Client: My target is a polyketide synthase from Streptomycetaceae, possibly just one domain of it: MSTDSLTTLRGELATMSGDEAIVLIEDKVAELAAAVLHTSVDRIDRTSRLDLLGIDSLMFLELSTALHRHLGCDIPTLELMGAAHLPDIAKRALHRIQRPGSPDPTTTVAVPERSEHA

The starting binder is a nanobody: QVQLVETGGGLVQAGGSLRLSCVASGGISGFYQMGWFRQAPGKERDFVAGIIKRGGSTYYQDSVKGRFTISRDNAKNTVYLQMNSLKPEDTAVYYCKAEGVVLGAPPELYSVWGRGTLVTVSS

Backbone model:
């Protein structure tokens, strides 16, 4: 289901405009951020920095982990802490999701499953 | 445990119209996104249309833009897909999908899928 969920997300993104894709990703990020803060998504001021909304260092780690698991994007915690607002995070996330050929280490850095010991 | 049930599929001639419905047991208010996917025989499941709770924004696969319209009726806990100007290439099983969030450390996104409804467009 998790692997199928990421495949499904990529299929959605492949067929929509960039503006639509940003809105979709922003909503997913907002839902995760609201869940980290234990508040409703409607209470999130999407124009504020996340630290000003009350997200602390542990919560940024939780958010980074959730983004990796559910969106397939790796955004370092320091980058999340420095982001201006949710739309900025959504753009950064979308950029990482839409570059599967360039930052896909599984196809370019694959090591044989067998150890290459002498 | 929310269940999604699609209805409205059937056989229609090319150029015709159908309206699909997806009813959510337990309501749709807990989902921030709902949408439709389709799977033709021997093909992978493909995105069709989606609707976002915030602002009601809609988005579509390019091949259905201008022909299909997604909408929602919160009072009936239902999402609709109005399909016009149908083509044989639209033949597929159509699945409703909803996405929500589960609190946790870290929080989890989860998807609920309907069982599907068959749409057949004859030439």
């Amino acid at each position: 289901m998790s692997t199928d969920s990421l495949t499904t997300l990529r299929g959605e993104l492949a067929t929509m405009s960039g503006d639509e894709a940003i809105v979709l990703i922003e909503d997913k990020v907002a839902e995760l951020a609201a869940a980290v803060l234990h508040t409703s998504v409607d209470r999130i001021d999407r124009t504020s920095r996340l630290d000003l909304l009350g997200i602390d260092s542990l919560m940024f780690l939780e958010l980074s982990t959730a983004l990796h698991r559910h969106l397939g994007c790796d955004i370092p915690t320091l980058e999340l802490m420095g982001a201006a607002h949710l739309p900025d995070i959504a753009k950064r996330a979308l950029h990482r999701i839409q570059r599967p050929g360039s930052p896909d280490p599984t196809t370019t850095v694959a090591v044989p499953e067998r150890s290459e010991h002498a | 445990q929310v269940q999604l049930v699609e209805t409205g599929g059937g056989l229609v001639q090319a150029g015709g119209s159908l309206r699909l419905s997806c009813v959510a047991s337990g309501g749709i208010s807990g989902f921030y996104q709902m949408g439709w996917f389709r799977q033709a025989p021997g093909k992978e499941r493909d995105f069709v249309a989606g609707i976002i709770k915030r602002g009601g924004s809609t988005y579509y696969q390019d091949s259905v833009k201008g022909r299909f319209t997604i909408s929602r009726d919160n009072a009936k806990n239902t999402v609709y897909l109005q399909m016009n100007s149908l083509k044989p290439e639209d033949t597929a099983v159509y699945y409703c999908k909803a996405e929500g969030v589960v609190l946790g450390a870290p929080p989890e996104l989860y998807s609920v899928w309907g069982r599907g409804t068959l749409v057949t467009v004859s030439s």

Where does it sit?

Consultant: On a mostly helical surface. Numbering sequentially along each chain, the binder's CDR1 meets target E12, K28 and E31, and CDR2 lies near target L24 and D27. CDR3 covers target L32, A35 and V36 and reaches the stretch from E62 to H70. All structures and binding effects here come from computation, not laboratory testing.

Client: Each trial mutates the best design so far, the reference. Is Y32Q with Q33F harmful or helpful?

Consultant: Very harmful, the prediction suggests. In CDR1, Y32 rests against target K28 and E31, while Q33 hydrogen-bonds to target E12 and K28. The variant has no reliable placement. Losing the ring or the polar bonds could each matter, and this trial cannot separate them.

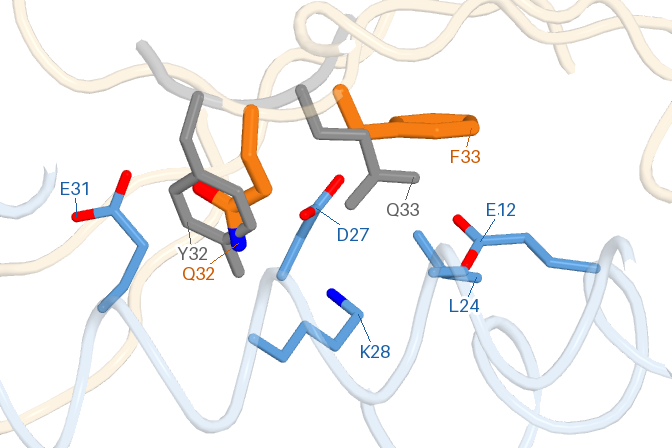
Y32Q and Q33F near target E12, K28 and E31, with old side chains gray, new ones orange and target residues blue. Here and below, any dashes link polar atoms that lie close in one sampled model; the discussion ignores those that don't recur across predictions.

Client: Can the E99Y and E108Q variant out-bind the reference?

Consultant: No, it is predicted to fall far short. These CDR3 glutamates form salt bridges, E99 with target K28 and E108 with target R69. Both charges go at once, which may be why no dependable complex emerges.

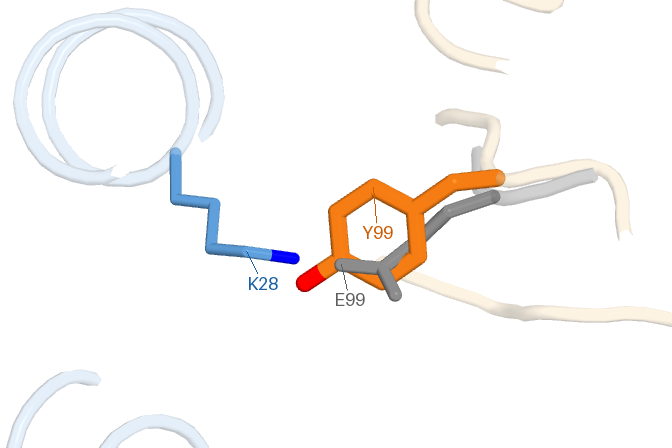
E99Y beside target K28, with the variant laid onto the earlier design's pose.

Client: What would you anticipate from Q33R alone?

Consultant: A predicted improvement. Arginine replaces glutamine's hydrogen bonds with a salt bridge to target E12 and still touches target L24. That pairing seems to outweigh having the positive target K28 nearby. Binder Y32 also gains a hydrogen bond to K28, and binder K97 a salt bridge to target D4. Q33R enters the reference.

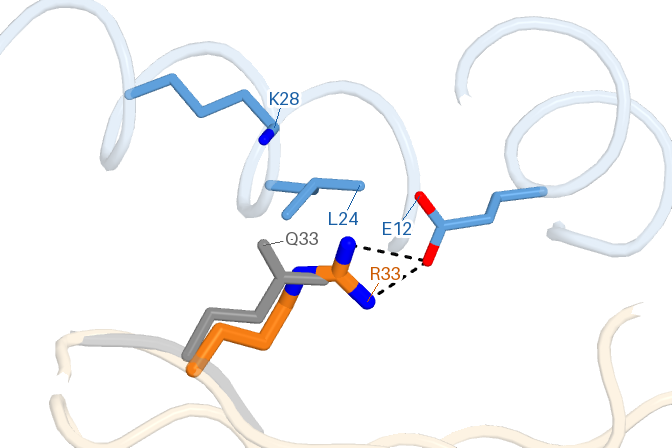
Q33R with target E12, L24 and K28.

Client: Is binding enhanced by V101Y?

Consultant: No, predicted binding is greatly diminished. This CDR3 valine only grazes target E31 and A35, yet with tyrosine the binder finds no convincing position. A lightly touching residue may still lack room for a large ring.

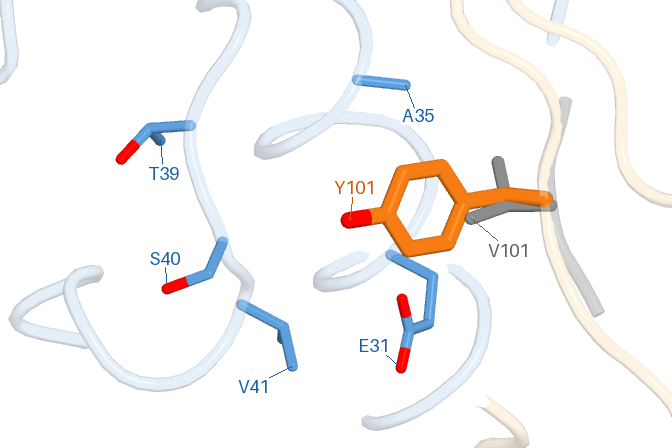
V101Y near target E31, A35 and V41.

Client: Would R33N bind better or worse than the reference?

Consultant: Far worse, as modelled. The arginine that pairs with target E12 and leans on L24 is gone, and the placement becomes uncertain. Asparagine is neutral and shorter even than the original glutamine, so reach probably matters along with charge.

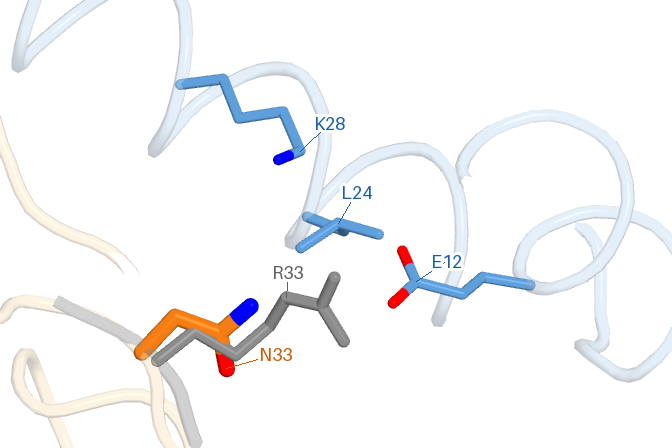
R33N with target E12, L24 and K28.

Client: Is T58I with A105H predicted to be an improvement?

Consultant: Yes, a predicted improvement. Position 58 in CDR2 has no consistent target contact with either residue. In CDR3, alanine only brushes target E62, whereas histidine sits against it and forms a hydrogen bond. That is a plausible explanation, but neither mutation is tried alone. Both carry forward.

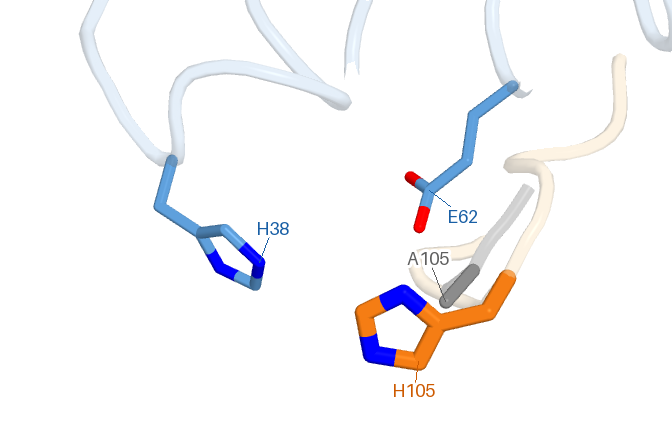
A105H near target H38 and E62.

Client: Is P107V harmful or helpful?

Consultant: Apparently very harmful to predicted binding. This CDR3 proline nestles against the hydrophobic target residues L32, A35 and V36. Valine keeps A35 and V36 but loses L32, and binder R54 switches its salt bridge from target D27 to D42. Proline's ring may both fit the patch and hold the loop in shape.

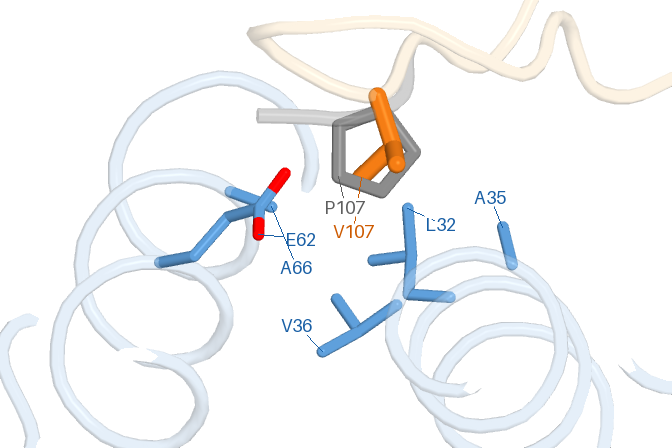
P107V with target L32, A35 and V36.

Client: Can K97N with G104E out-bind the reference?

Consultant: No, it falls well short in the prediction. Both sit in CDR3. Asparagine gives up the lysine's salt bridge to target D4. Glycine lies just within reach of target E62, and the glutamate makes no lasting contact. The lost bridge, or an acid near an acid, could be responsible.

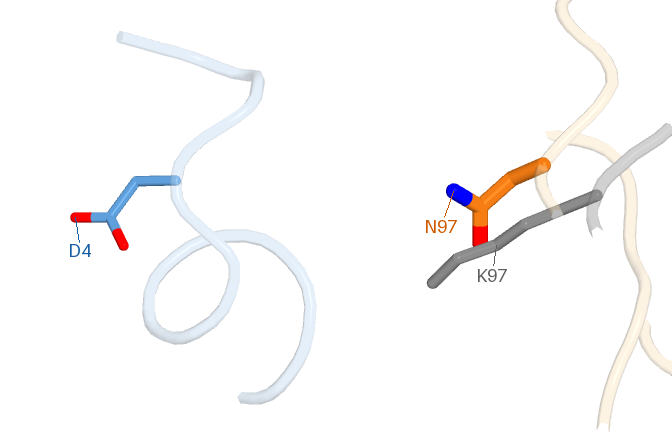
K97N beside target D4.

Client: What outcome would you anticipate for L109G?

Consultant: A steep predicted decline. This CDR3 leucine lies against target K28, L32 and H70, and its backbone hydrogen-bonds to H70. Glycine makes only glancing contact, and binder P107 loses its hold on L32 too. Removing the side chain probably leaves a hollow and loosens the loop.

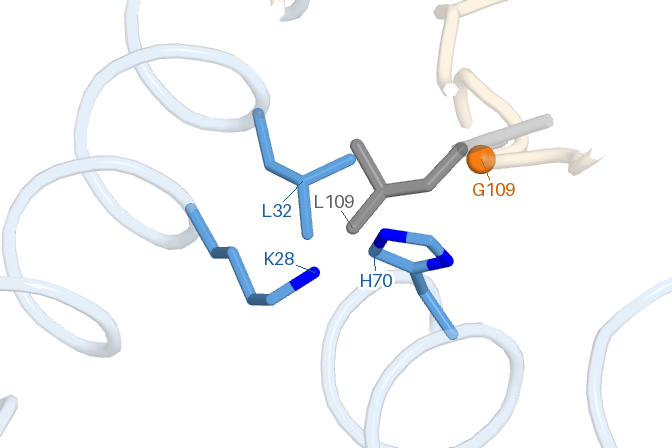
L109G with target K28, L32 and H70.

Client: Is binding enhanced by P107M with Y110W?

Consultant: No, it is expected to be sharply diminished. P107 covers the patch around target V36, and Y110, also in CDR3, touches target M1. With both enlarged, no trustworthy arrangement appears. Crowding or loss of proline's rigidity is possible, but blame cannot be assigned to either mutation.

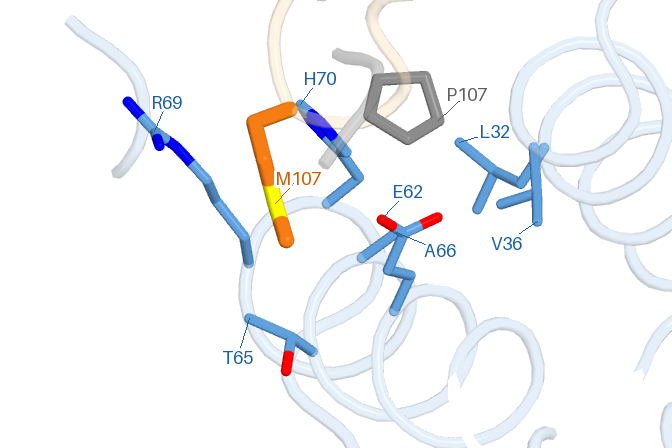
P107M among target L32, V36, A66 and H70.

Client: Would L109Y bind better or worse?

Consultant: Worse than the reference, by prediction. Tyrosine keeps leucine's neighbours, adds target L71 and hydrogen-bonds to the backbone of target K28. However, the binder's backbone bond to target H70 disappears. The larger ring may displace the loop, so extra contacts need not mean a better fit.

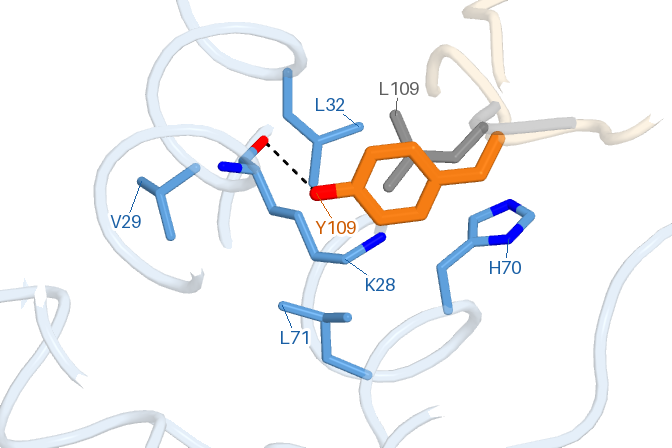
L109Y with target K28, L32, H70 and L71.

Client: Is L109E predicted to improve on the reference?

Consultant: No, the prediction is a large step backward, with no settled pose. Although target K28 offers a positive charge, leucine also covers target L32. Burying a carboxylate against that hydrophobic side chain is probably costly.

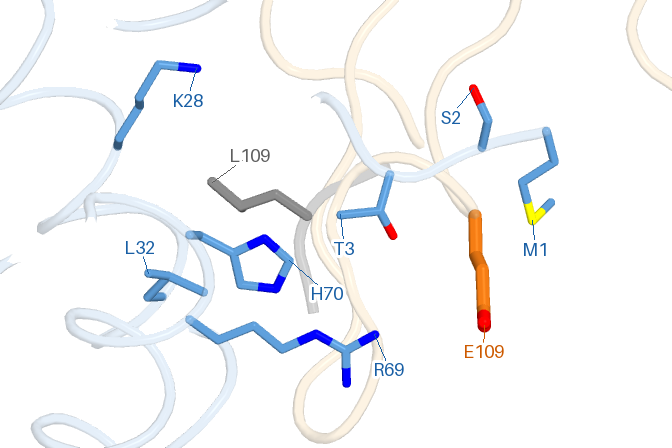
L109E near target K28, L32 and H70, with the variant laid onto the earlier design's pose.

Client: Is E108W harmful or helpful?

Consultant: Harmful, going by the prediction. Tryptophan lies against target R69 and H70 but cannot keep glutamate's salt bridge to R69. Binder R54 also loses its bridge to target D27. The added surface apparently fails to repay those losses.

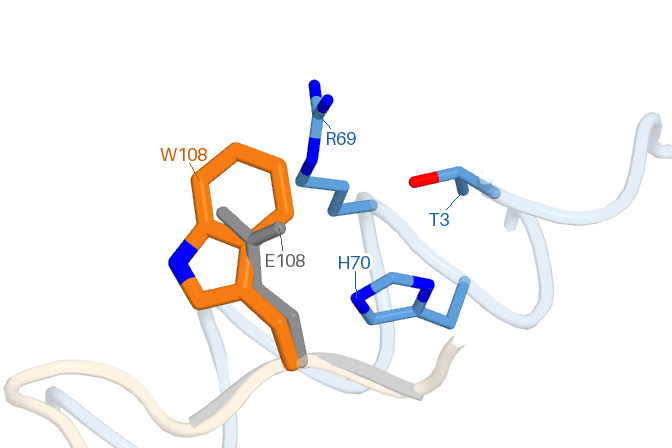
E108W with target R69 and H70.

Client: Can Y110I out-bind the reference?

Consultant: Yes, it is predicted to. Both side chains touch target M1, and a compact hydrophobic one may suit that methionine. Binder R54 trades target D27 for D42, but it does so with P107V too, so the contacts do not really explain the gain. Y110I joins the reference.

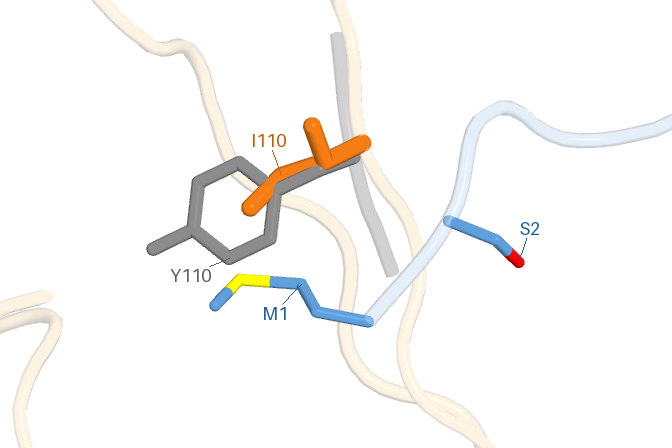
Y110I beside target M1 and S2.

Client: What would you anticipate from L109A?

Consultant: A large decline in computed binding. Alanine still touches target H70 but loses K28, L32 and the backbone hydrogen bond. Binder K97 also parts from target D4. As with glycine, the side chain seems too small to fill the space.

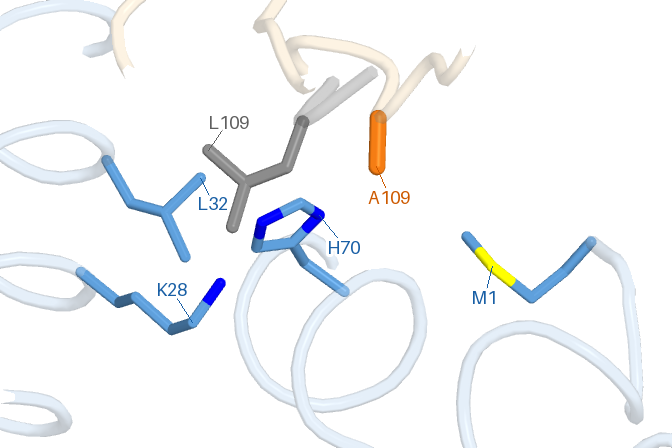
L109A with target K28, L32 and H70.

Client: Is binding enhanced by P106D?

Consultant: No, modelled binding is much diminished. This CDR3 proline rests on target E62 and T65, whereas aspartate merely skims target R69. Binder H105 loses E62, and binder P107 loses target V36. Repulsion from E62, a more flexible loop, or both could account for that.

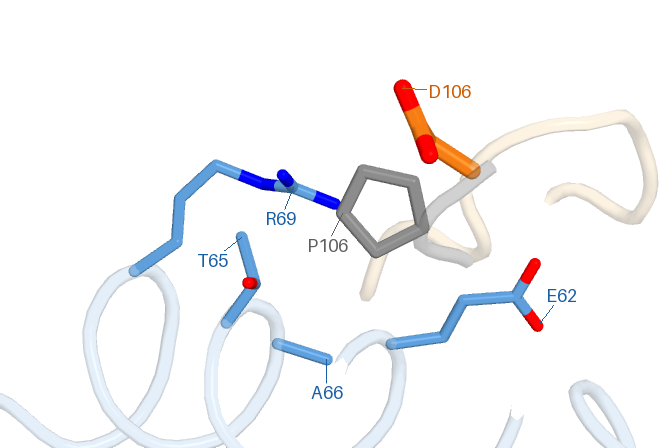
P106D near target E62, T65 and R69.

Client: Would Y59I with P107T bind better or worse?

Consultant: Much worse, the prediction says, and without a credible pose. Y59 in CDR2 spreads across target M16, E20, V23 and L24 and hydrogen-bonds to D27, a bond isoleucine's side chain cannot make. Threonine brings a hydroxyl to proline's hydrophobic patch. Either change could do the damage.

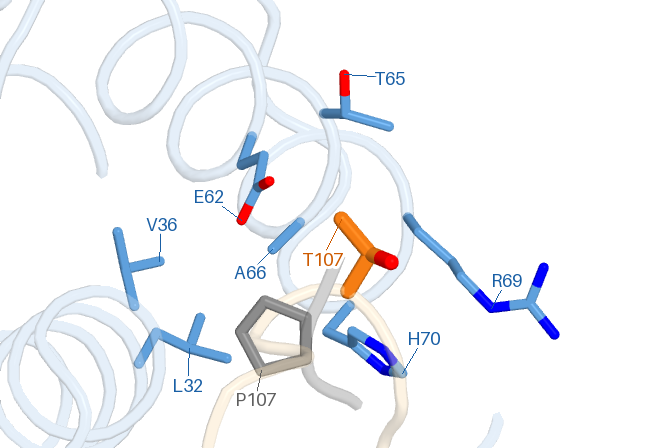
P107T near target L32, V36 and A66, with the variant laid onto the earlier design's pose.

Client: Is K97H predicted to be an improvement?

Consultant: No, a predicted step backward. Lysine's salt bridge to target D4 is lost, and histidine finds no stable partner. Being shorter and mostly uncharged, it probably cannot substitute, which also fits the asparagine variant.

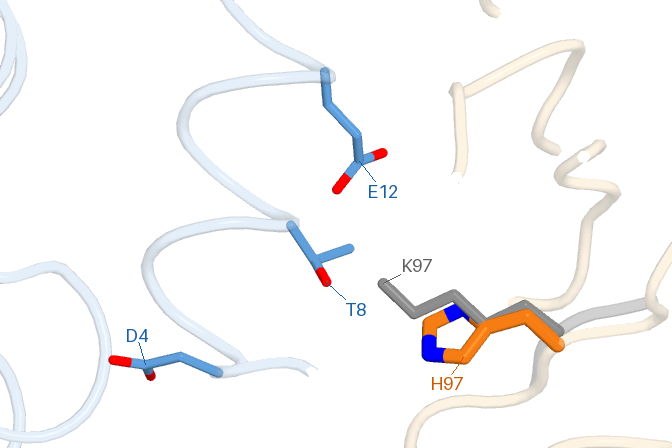
K97H near target D4, T8 and E12.

Client: Which design comes out best overall?

Consultant: The one carrying Q33R, T58I, A105H and Y110I. It is predicted to bind far better than the start, with a confidently modelled interface: QVQLVETGGGLVQAGGSLRLSCVASGGISGFYRMGWFRQAPGKERDFVAGIIKRGGSIYYQDSVKGRFTISRDNAKNTVYLQMNSLKPEDTAVYYCKAEGVVLGHPPELISVWGRGTLVTVSS

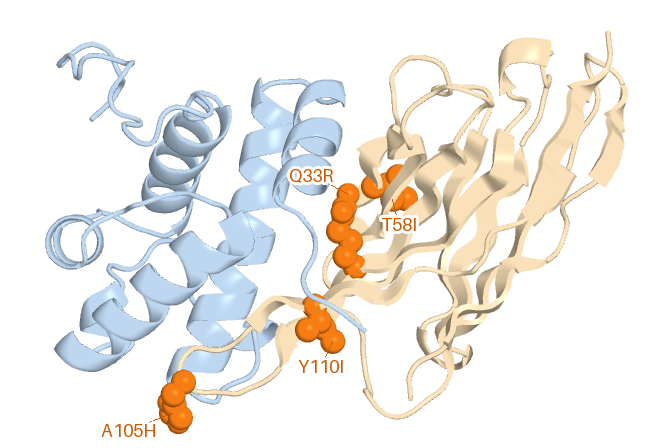
The whole final complex, with the target pale blue, the binder pale orange and side chains that differ from the start as orange spheres.

Client: So what does this target want from a binder?

Consultant: The predictions favor long, positive side chains facing its acidic residues: arginine at binder position 33 for target E12, and lysine at 97 for target D4. They also favor a closely fitted CDR3, with proline at 106 against target E62 and T65, proline at 107 on target L32, A35 and V36, and leucine at 109 between target K28, L32 and H70. Isoleucine is preferred to tyrosine at 110, by target M1, and glutamate to tryptophan at 108, although its bridge to target R69 is absent from the final model.

The evidence is less direct for binder H105 by target E62, Y32 and E99 by target K28, and Y59 across target M16 to D27, since these change only in paired mutations.

The predictions argue against shorter neutral residues at 33 and 97, a bulky ring at 101, replacing either proline, and shrinking, enlarging or charging the leucine at 109.